# Fitting a nanobody to a helix and its neighboring loops

An aspartate points out from a surface helix of a TlpA family protein disulfide reductase from Ilumatobacter sp., placing a negative charge beside a nonpolar patch of isoleucine, methionine and alanine. This protein is our target, and the binder is a 119-residue nanobody.

Target sequence: MAGNALTIDAAAQGPTMVVFLAHSCPHCNAEIPVLIDWMASGGLPEGLQIMGVPTAVSRNAVNYPPDEWLAGRGWPWPVLVDESSGDGGAGTAAEAFGATAWPYLVIIGADGLVKVRATGEQTIDELTQLVSAALGT

Starting nanobody: QVQLVESGGGLVQAGGSLRLSCAASGYISSIVVMGWYRQAPGKERELVAGILLQTGKTYYADSVKGRFTISRDNAKNTVYLQMNSLKPEDTAVYYCAARLPRAPSKKYWGQGTQVTVSS

This is the structural model for those sequences.
């Protein structure tokens, strides 16, 4: 049930990039500093919101728990918890957006519609192109 | 609300130096990035330098690398831009910016300070 424990209101907050992240995934660990560099180097549009959604949560895997993992990595954006992502599963929200691998990102326009989906690590140039495609910039 | 106040602009000869200051006040606990942008007449506003407040990591436009240095004083909530070896091409209004990536994500701007480099 997407959105039951996780609500993203792009109409109230403007366009939103949702990033699904698994604490034990090496590609997710590699992508976090890229996202931070993208923001800090002026590449992130000021109207685009970012939210993180931990997924594939497993107490037996490296970097558990996900909130401490993200804090330790310097994640500066809001984090939304999908309680259905326990036991190592993707969770209802990630499944609803069609995620099959991590990291996974979607860009939701201000109209509430998904504009872009992307799987895997993205470079700063790729992030910029994804945002341009999603927001018409 | 966040307020940003720039100071330190002025007229300087080519090859000279200036130091810009930007003092932040108001709701400053959520600021994640501070930086300097500039806008010359007829041009778009461009990033000059940025600093990530949690780590101190710095970022520079290629056109200013080696000449400009961004730094911060956390106790005063102030960032500085030391501008050395100034060129006429550096002439612009310089704006301080602060990024608050929490929802709603906001970027706040100062009123700007003029820097004029004479040849």
């Amino acid at each position: 049930m997407a959105g039951n424990a996780l609500t993203i209101d792009a109409a109230a907050q403007g366009p939103t990039m949702v990033v699904f992240l698994a604490h034990s995934c090496p590609h997710c660990n590699a992508e976090i500093p890229v996202l931070i560099d993208w923001m800090a180097s002026g590449g992130l549009p000021e109207g685009l919101q970012i939210m993180g959604v931990p997924t594939a949560v497993s107490r037996n895997a490296v970097n558990y728990p996900p909130d401490e993992w993200l804090a330790g990595r310097g994640w500066p954006w809001p984090v939304l918890v999908d309680e259905s992502s326990g036991d190592g599963g993707a969770g209802t929200a990630a499944e609803a957006f069609g995620a099959t691998a991590w990291p996974y990102l979607v860009i939701i326009g201000a109209d509430g519609l998904v504009k872009v989906r992307a799987t895997g690590e993205q470079t700063i140039d790729e992030l910029t192109q994804l945002v341009s495609a999603a927001l018409g910039t | 609300q966040v307020q940003l106040v720039e100071s330190g602009g002025g007229l300087v000869q080519a090859g000279g130096s200036l130091r810009l200051s930007c003092a932040a006040s108001g709701y400053i606990s959520s600021i994640v990035v501070m930086g300097w942008y500039r806008q010359a007449p007829g041009k778009e506003r461009e990033l000059v330098a940025g600093i990530l407040l949690q780590t101190g990591k710095t970022y520079y436009a290629d056109s200013v690398k080696g000449r400009f240095t961004i730094s911060r004083d956390n106790a005063k909530n102030t960032v500085y831009l030391q501008m050395n070896s100034l060129k006429p091409e550096d002439t612009a209004v310089y704006y301080c910016a602060a990024r608050l990536p929490r929802a709603p994500s906001k970027k706040y701007w100062g009123q700007g300070t003029q820097v004029t480099v004479s040849s």

All structures and outcomes here are computed, and none has been confirmed by experiment. Each round makes one or more swaps in the template, meaning the best design so far. Numbering runs sequentially along each chain and follows no antibody scheme.

## CDR3 and the target's loops

Round 1 changes the nanobody's third binding loop, CDR3. Once P101I is introduced, the nanobody is predicted to become a tighter binder. The proline only grazes target P76, W77 and P78, whereas the isoleucine rests against P76. Binder R102 also gains a backbone hydrogen bond with that residue, while binder P104 and L47 reach target M39 and G42, respectively. Trading the rigid ring for a branched side chain may help this version of the loop settle. P101I enters the template.

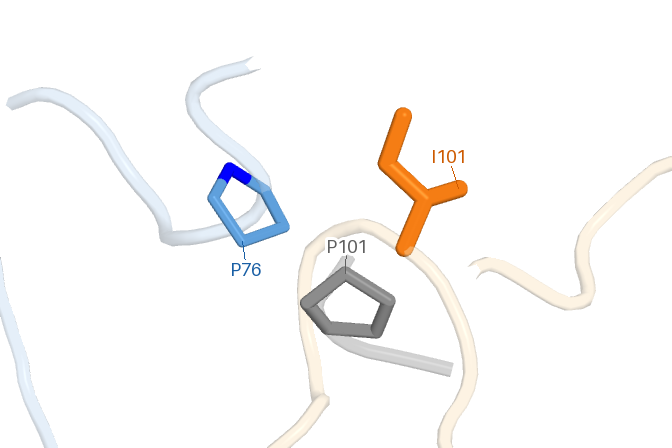
P101I beside target P76, with the old binder laid onto the new pose, the old side chain in gray, the new one in orange and the target in blue. Throughout, dashed lines are the polar contacts of just the one model drawn; a bond that most other predictions lack is treated as absent in the text.

With S105A in round 2, predicted binding comes out stronger than for the template. The serine hydrogen-bonds to the backbone of target L48 and touches Q49. Alanine keeps the Q49 contact and lies against target G47, bonding to it backbone to backbone. Binder W109 gains a hydrogen bond to target E46, though binder P104 leaves target M39 and P76. Removing the hydroxyl plausibly lets the main chains pair directly. The swap is kept.

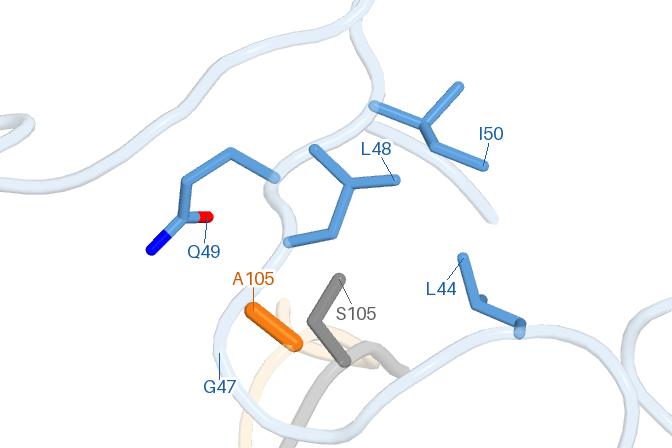
S105A with target L44, G47, L48, Q49 and I50.

Round 3 sets P104L against the template: equivalent in predicted binding. The proline touches target W77, and the leucine extends to P76 as well. However, binder V32 loses its contact with target P76, and the hydrogen bonds from binder R102 and W109 disappear. Gains and losses may cancel, and the template stays as it is.

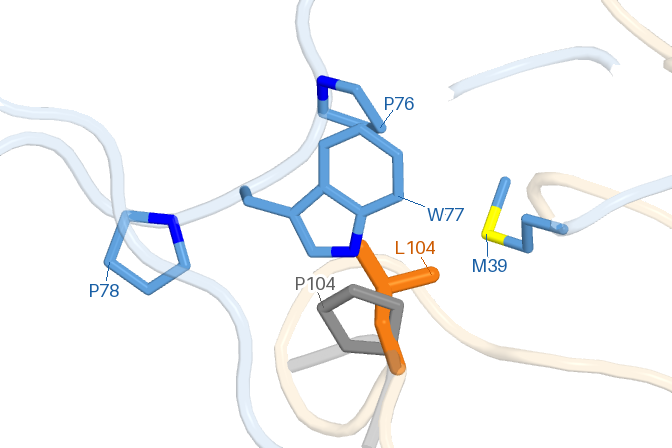
P104L with target M39, P76, W77 and P78.

## Around the target helix

The L52Y and K57S variant of round 4 shows greatly reduced predicted binding. In the template's CDR2, L52 covers target I36 and A40, and K57 forms a salt bridge with target D37, the helix's aspartate. The variant cannot be placed reliably on the target. Serine lacks the charge for a salt bridge and tyrosine may crowd the helix, but their effects cannot be separated. Both are dropped.

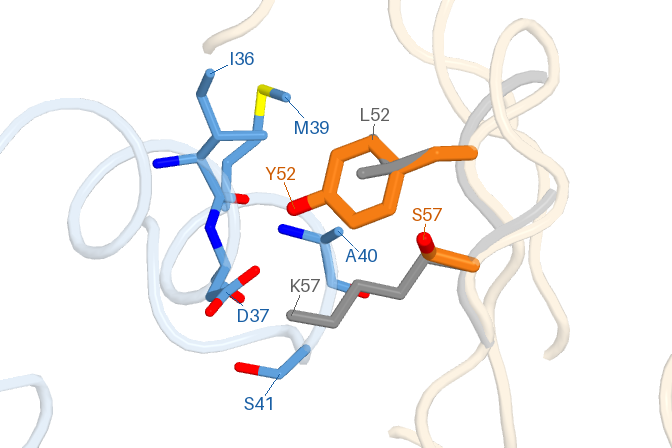
L52Y and K57S laid onto the earlier design's pose, with target I36, D37, M39, A40 and S41.

In round 5, modeling suggests that with R99L the binder retains its affinity. The CDR3 arginine lies against target M39 and L44 and hydrogen-bonds to the L44 backbone, while leucine keeps only M39. Elsewhere, binder V32 moves from target P76 to M39, and binder Q54 touches target G74 and bonds to its backbone. Binder L47 and L52 lose target G42 and A40, respectively. This looks like an even trade, and the template keeps its arginine.

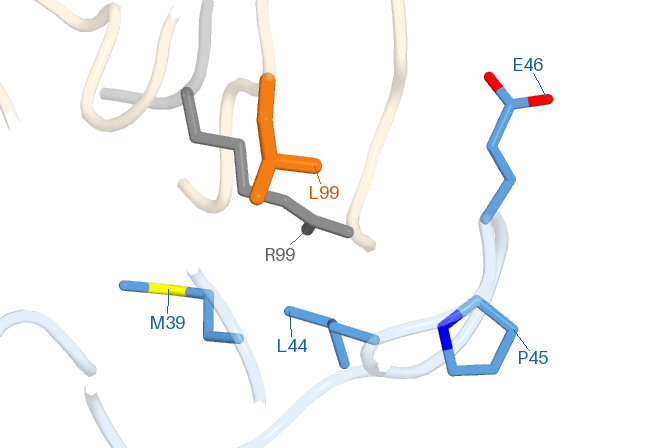
R99L with target M39, L44, P45 and E46.

Once V33R and A105D are introduced in round 6, the nanobody is expected to be a much weaker binder. In the template, V33 of CDR1 sits on target A40, and A105 lies along target G47 and Q49. No trustworthy arrangement emerges for the variant. Each swap puts a larger, charged group where a small nonpolar one fits, so either could be responsible. Neither is kept.

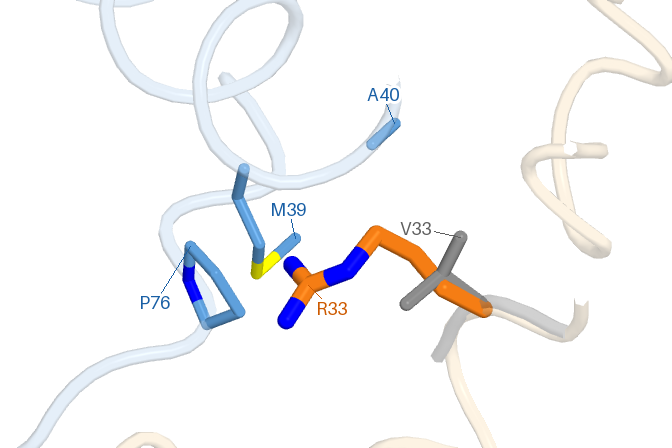
V33R laid onto the earlier design's pose, with target M39, A40 and P76.

With G50V in round 7, computed binding comes out far weaker than for the template. This CDR2 glycine only brushes target A40, yet the valine variant has no dependable docking position. The likely explanation is that the helix passes too close to leave room for a branched side chain. Glycine stays.

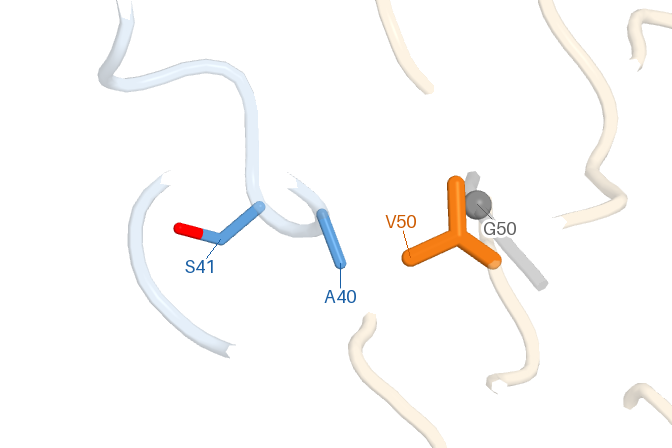
G50V with target A40 and S41.

Round 8 compares Y59V plus K107T with the template: much weaker in the prediction. Binder Y59 hydrogen-bonds to target D37 and spreads across D37, A40 and S41, whereas valine reaches only A40. At binder position 107, threonine preserves the backbone hydrogen bond to target E46 and replaces lysine's packing there with a further hydrogen bond, though the positive charge is gone. Contacts also shift around binder V32, L47, R99 and I101. The lost tyrosine is a plausible cause, but this pair cannot establish that. Both swaps are discarded.

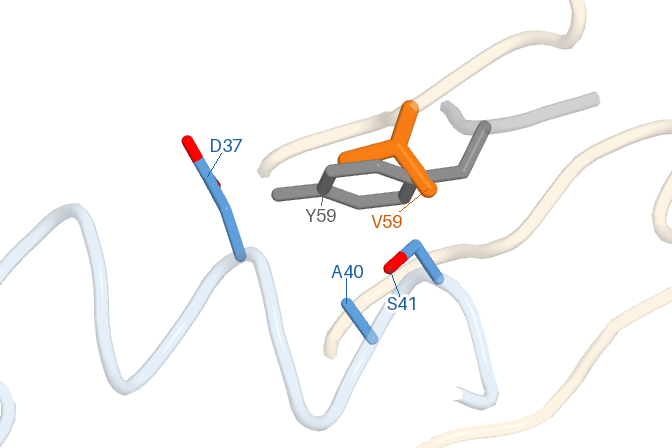
Y59V with target D37, A40 and S41.

## CDR3 near the methionine and the strand

In round 9, modeling suggests that with R99L and A103G together the binder gains affinity. As in round 5, the leucine holds target M39 and gives up L44, with the same surrounding shifts, including binder Q54 reaching target G74. Binder A103 has no consistent contact, and its glycine replacement just skims target L48 and Q49.

Since R99L alone makes little difference, the glycine appears to supply the gain, at least alongside leucine. Its faint contacts do not explain why, though added backbone freedom might. Both swaps join the template.

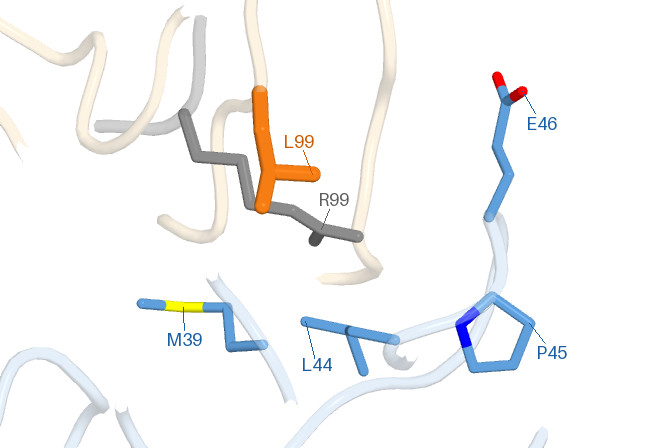
R99L shown with target M39, L44, P45 and E46.

Once P104L is introduced into this template in round 10, the nanobody is predicted to be neither a tighter nor a weaker binder. The proline now rests on target G47, and leucine spans target Q13, G14, G47, L48 and Q49. A wider footprint need not help, perhaps because glutamines and glycines offer little hydrophobic burial. Proline remains.

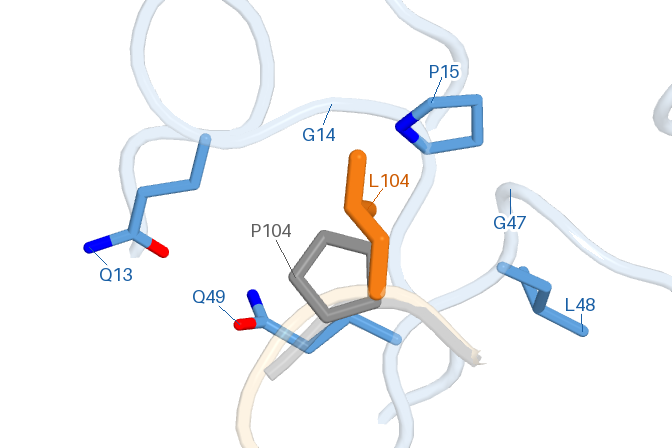
P104L with target Q13, G14, P15, G47, L48 and Q49.

## The helix between CDR2 and CDR3

With Y59I in round 11, modeled binding comes out weaker than for the template. Isoleucine still touches target A40 and S41 but loses all contact with D37, including the hydrogen bond. Binder Q54 also leaves target G74, while binder V33 and L52 pick up target M39 and A40, respectively. Together with round 8, this suggests that nonpolar bulk cannot replace tyrosine's reach and hydroxyl. Y59 is retained.

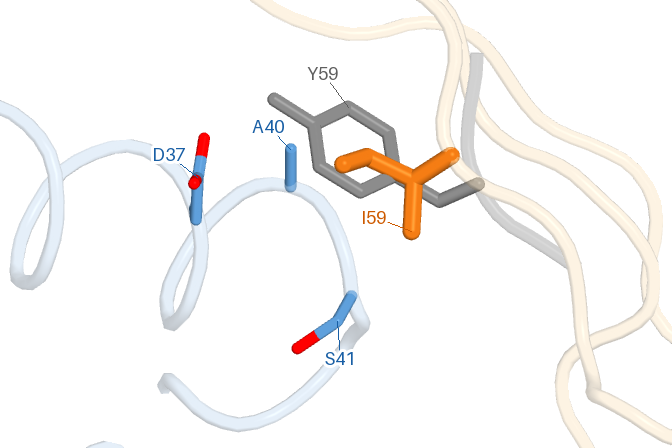
Y59I with target D37, A40 and S41.

Round 12 weighs the reversal I101P against the template: equivalent in predicted affinity. Isoleucine by now contacts target M39, P76 and W77, and proline keeps only M39. Binder R102 gains a hydrogen bond to the backbone of target P76, while binder V32 and Q54 lose their contacts. The advantage seen in round 1 seems to depend on the rest of CDR3, which has since changed. The template keeps I101.

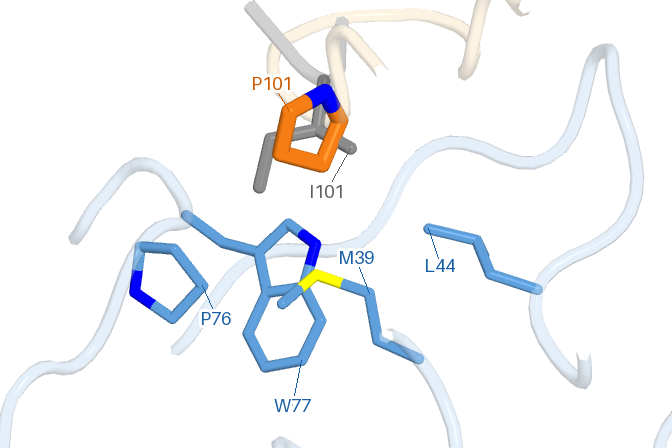
I101P with target M39, L44, P76 and W77.

The G50K variant of round 13 shows sharply reduced binding in the prediction. Where glycine lightly meets target A40, lysine leaves no credible placement for the nanobody. Valine and lysine differ greatly in chemistry, so their shared result points to a lack of space. The swap is rejected.

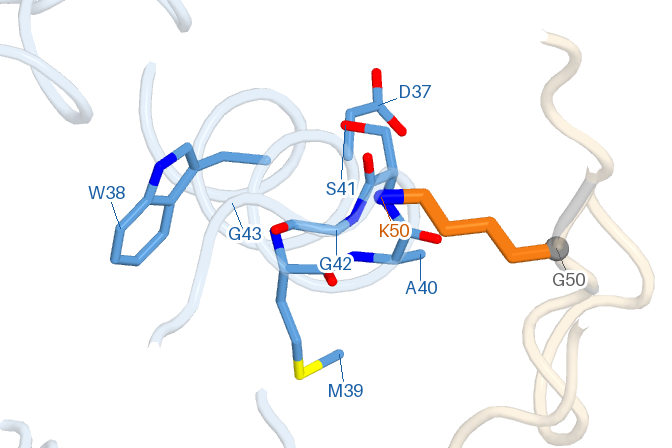
G50K laid onto the earlier design's pose, with target residues D37 through G43.

In round 14, modeling suggests that with K57R and L99I the binder loses a great deal of affinity. Arginine preserves the salt bridge to target D37, but isoleucine scarcely reaches target M39, which leucine sits against. Binder Q54 loses target G74, and binder V33 gains M39. Branching nearer the backbone may fit position 99 poorly, or arginine may alter the geometry at the helix. Neither swap is tested alone, and neither is carried forward.

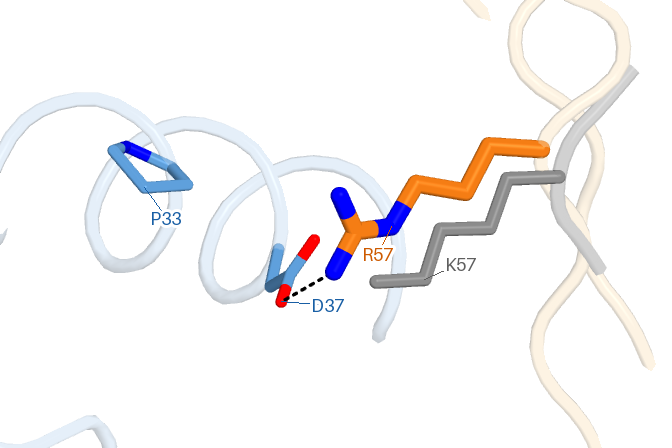
K57R with target P33 and D37.

## CDR1 beside the methionine

Once V32A is introduced in round 15, the nanobody is expected to bind about as tightly as before. Valine touches target M39, whereas alanine makes no lasting contact. Neighboring binder V33 takes up contact with M39, which may compensate. The template is unchanged.

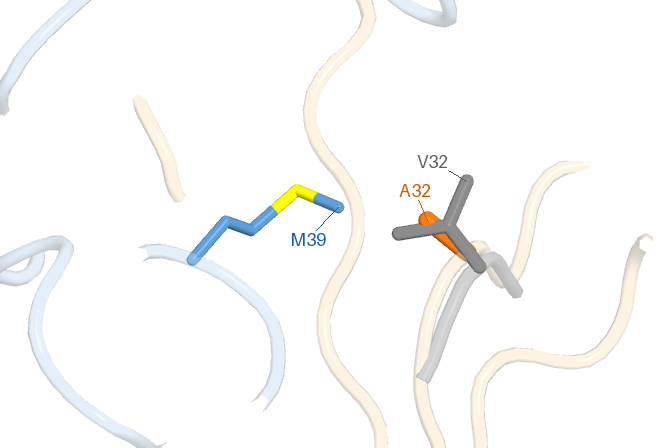
V32A with target M39.

With V32T in round 16, predicted binding comes out about equal to the template's. Threonine resembles valine in shape and keeps the contact with target M39 despite its hydroxyl. Both results at this position suggest that it does not require a firm hydrophobic contact. Valine stays.

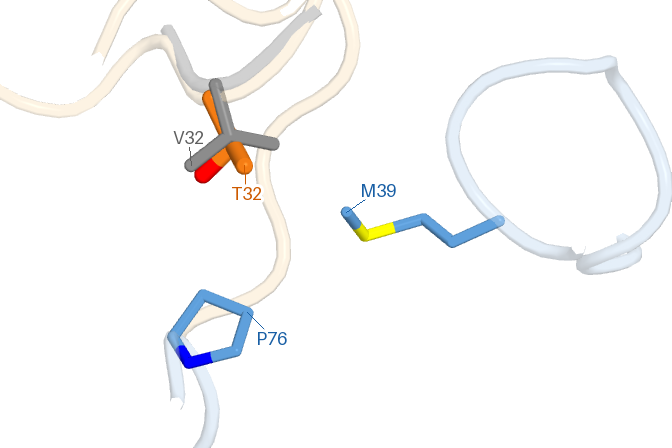
V32T with target M39 and P76.

## The whole interface

The best design is the template from round 9, carrying R99L, P101I, A103G and S105A. It is predicted to bind far better than the starting nanobody, and its interface is modeled with confidence.

Final nanobody: QVQLVESGGGLVQAGGSLRLSCAASGYISSIVVMGWYRQAPGKERELVAGILLQTGKTYYADSVKGRFTISRDNAKNTVYLQMNSLKPEDTAVYYCAALLIRGPAKKYWGQGTQVTVSS

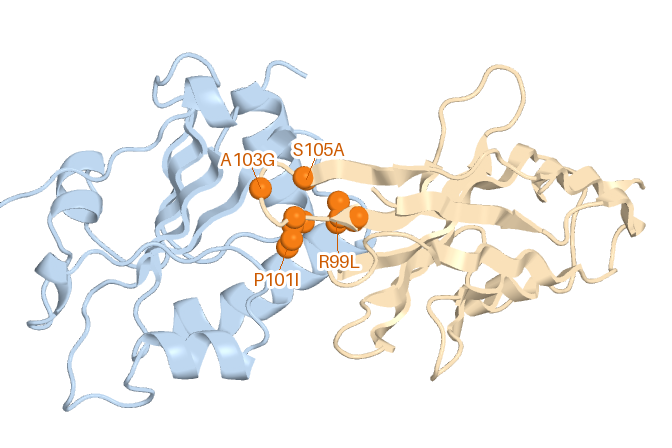
The whole final complex, with the target in pale blue, the binder in pale orange and the side chains that differ from the start as orange spheres.

Along the target helix, the predictions favor a binder that meets D37 with a lysine at position 57 and a tyrosine at 59, with the more direct evidence for the tyrosine. Nonpolar binder L52 and V33 cover target I36 and A40, although both are varied only in paired swaps. Glycine is favored at binder position 50, apparently to leave room for the helix.

In CDR3, the favored combination has leucine at 99 against target M39, glycine at 103, and a small alanine at 105, whose backbone pairs with target G47 and L48. Binder position 101 accepts isoleucine or proline in this setting, 104 accepts proline or leucine, and 32 tolerates alanine or threonine. The predictions argue against adding bulk at 50, replacing Y59 with a shorter aliphatic residue, or placing charges at both 33 and 105. They also disfavor L52Y with K57S, and even the conservative-looking K57R with L99I.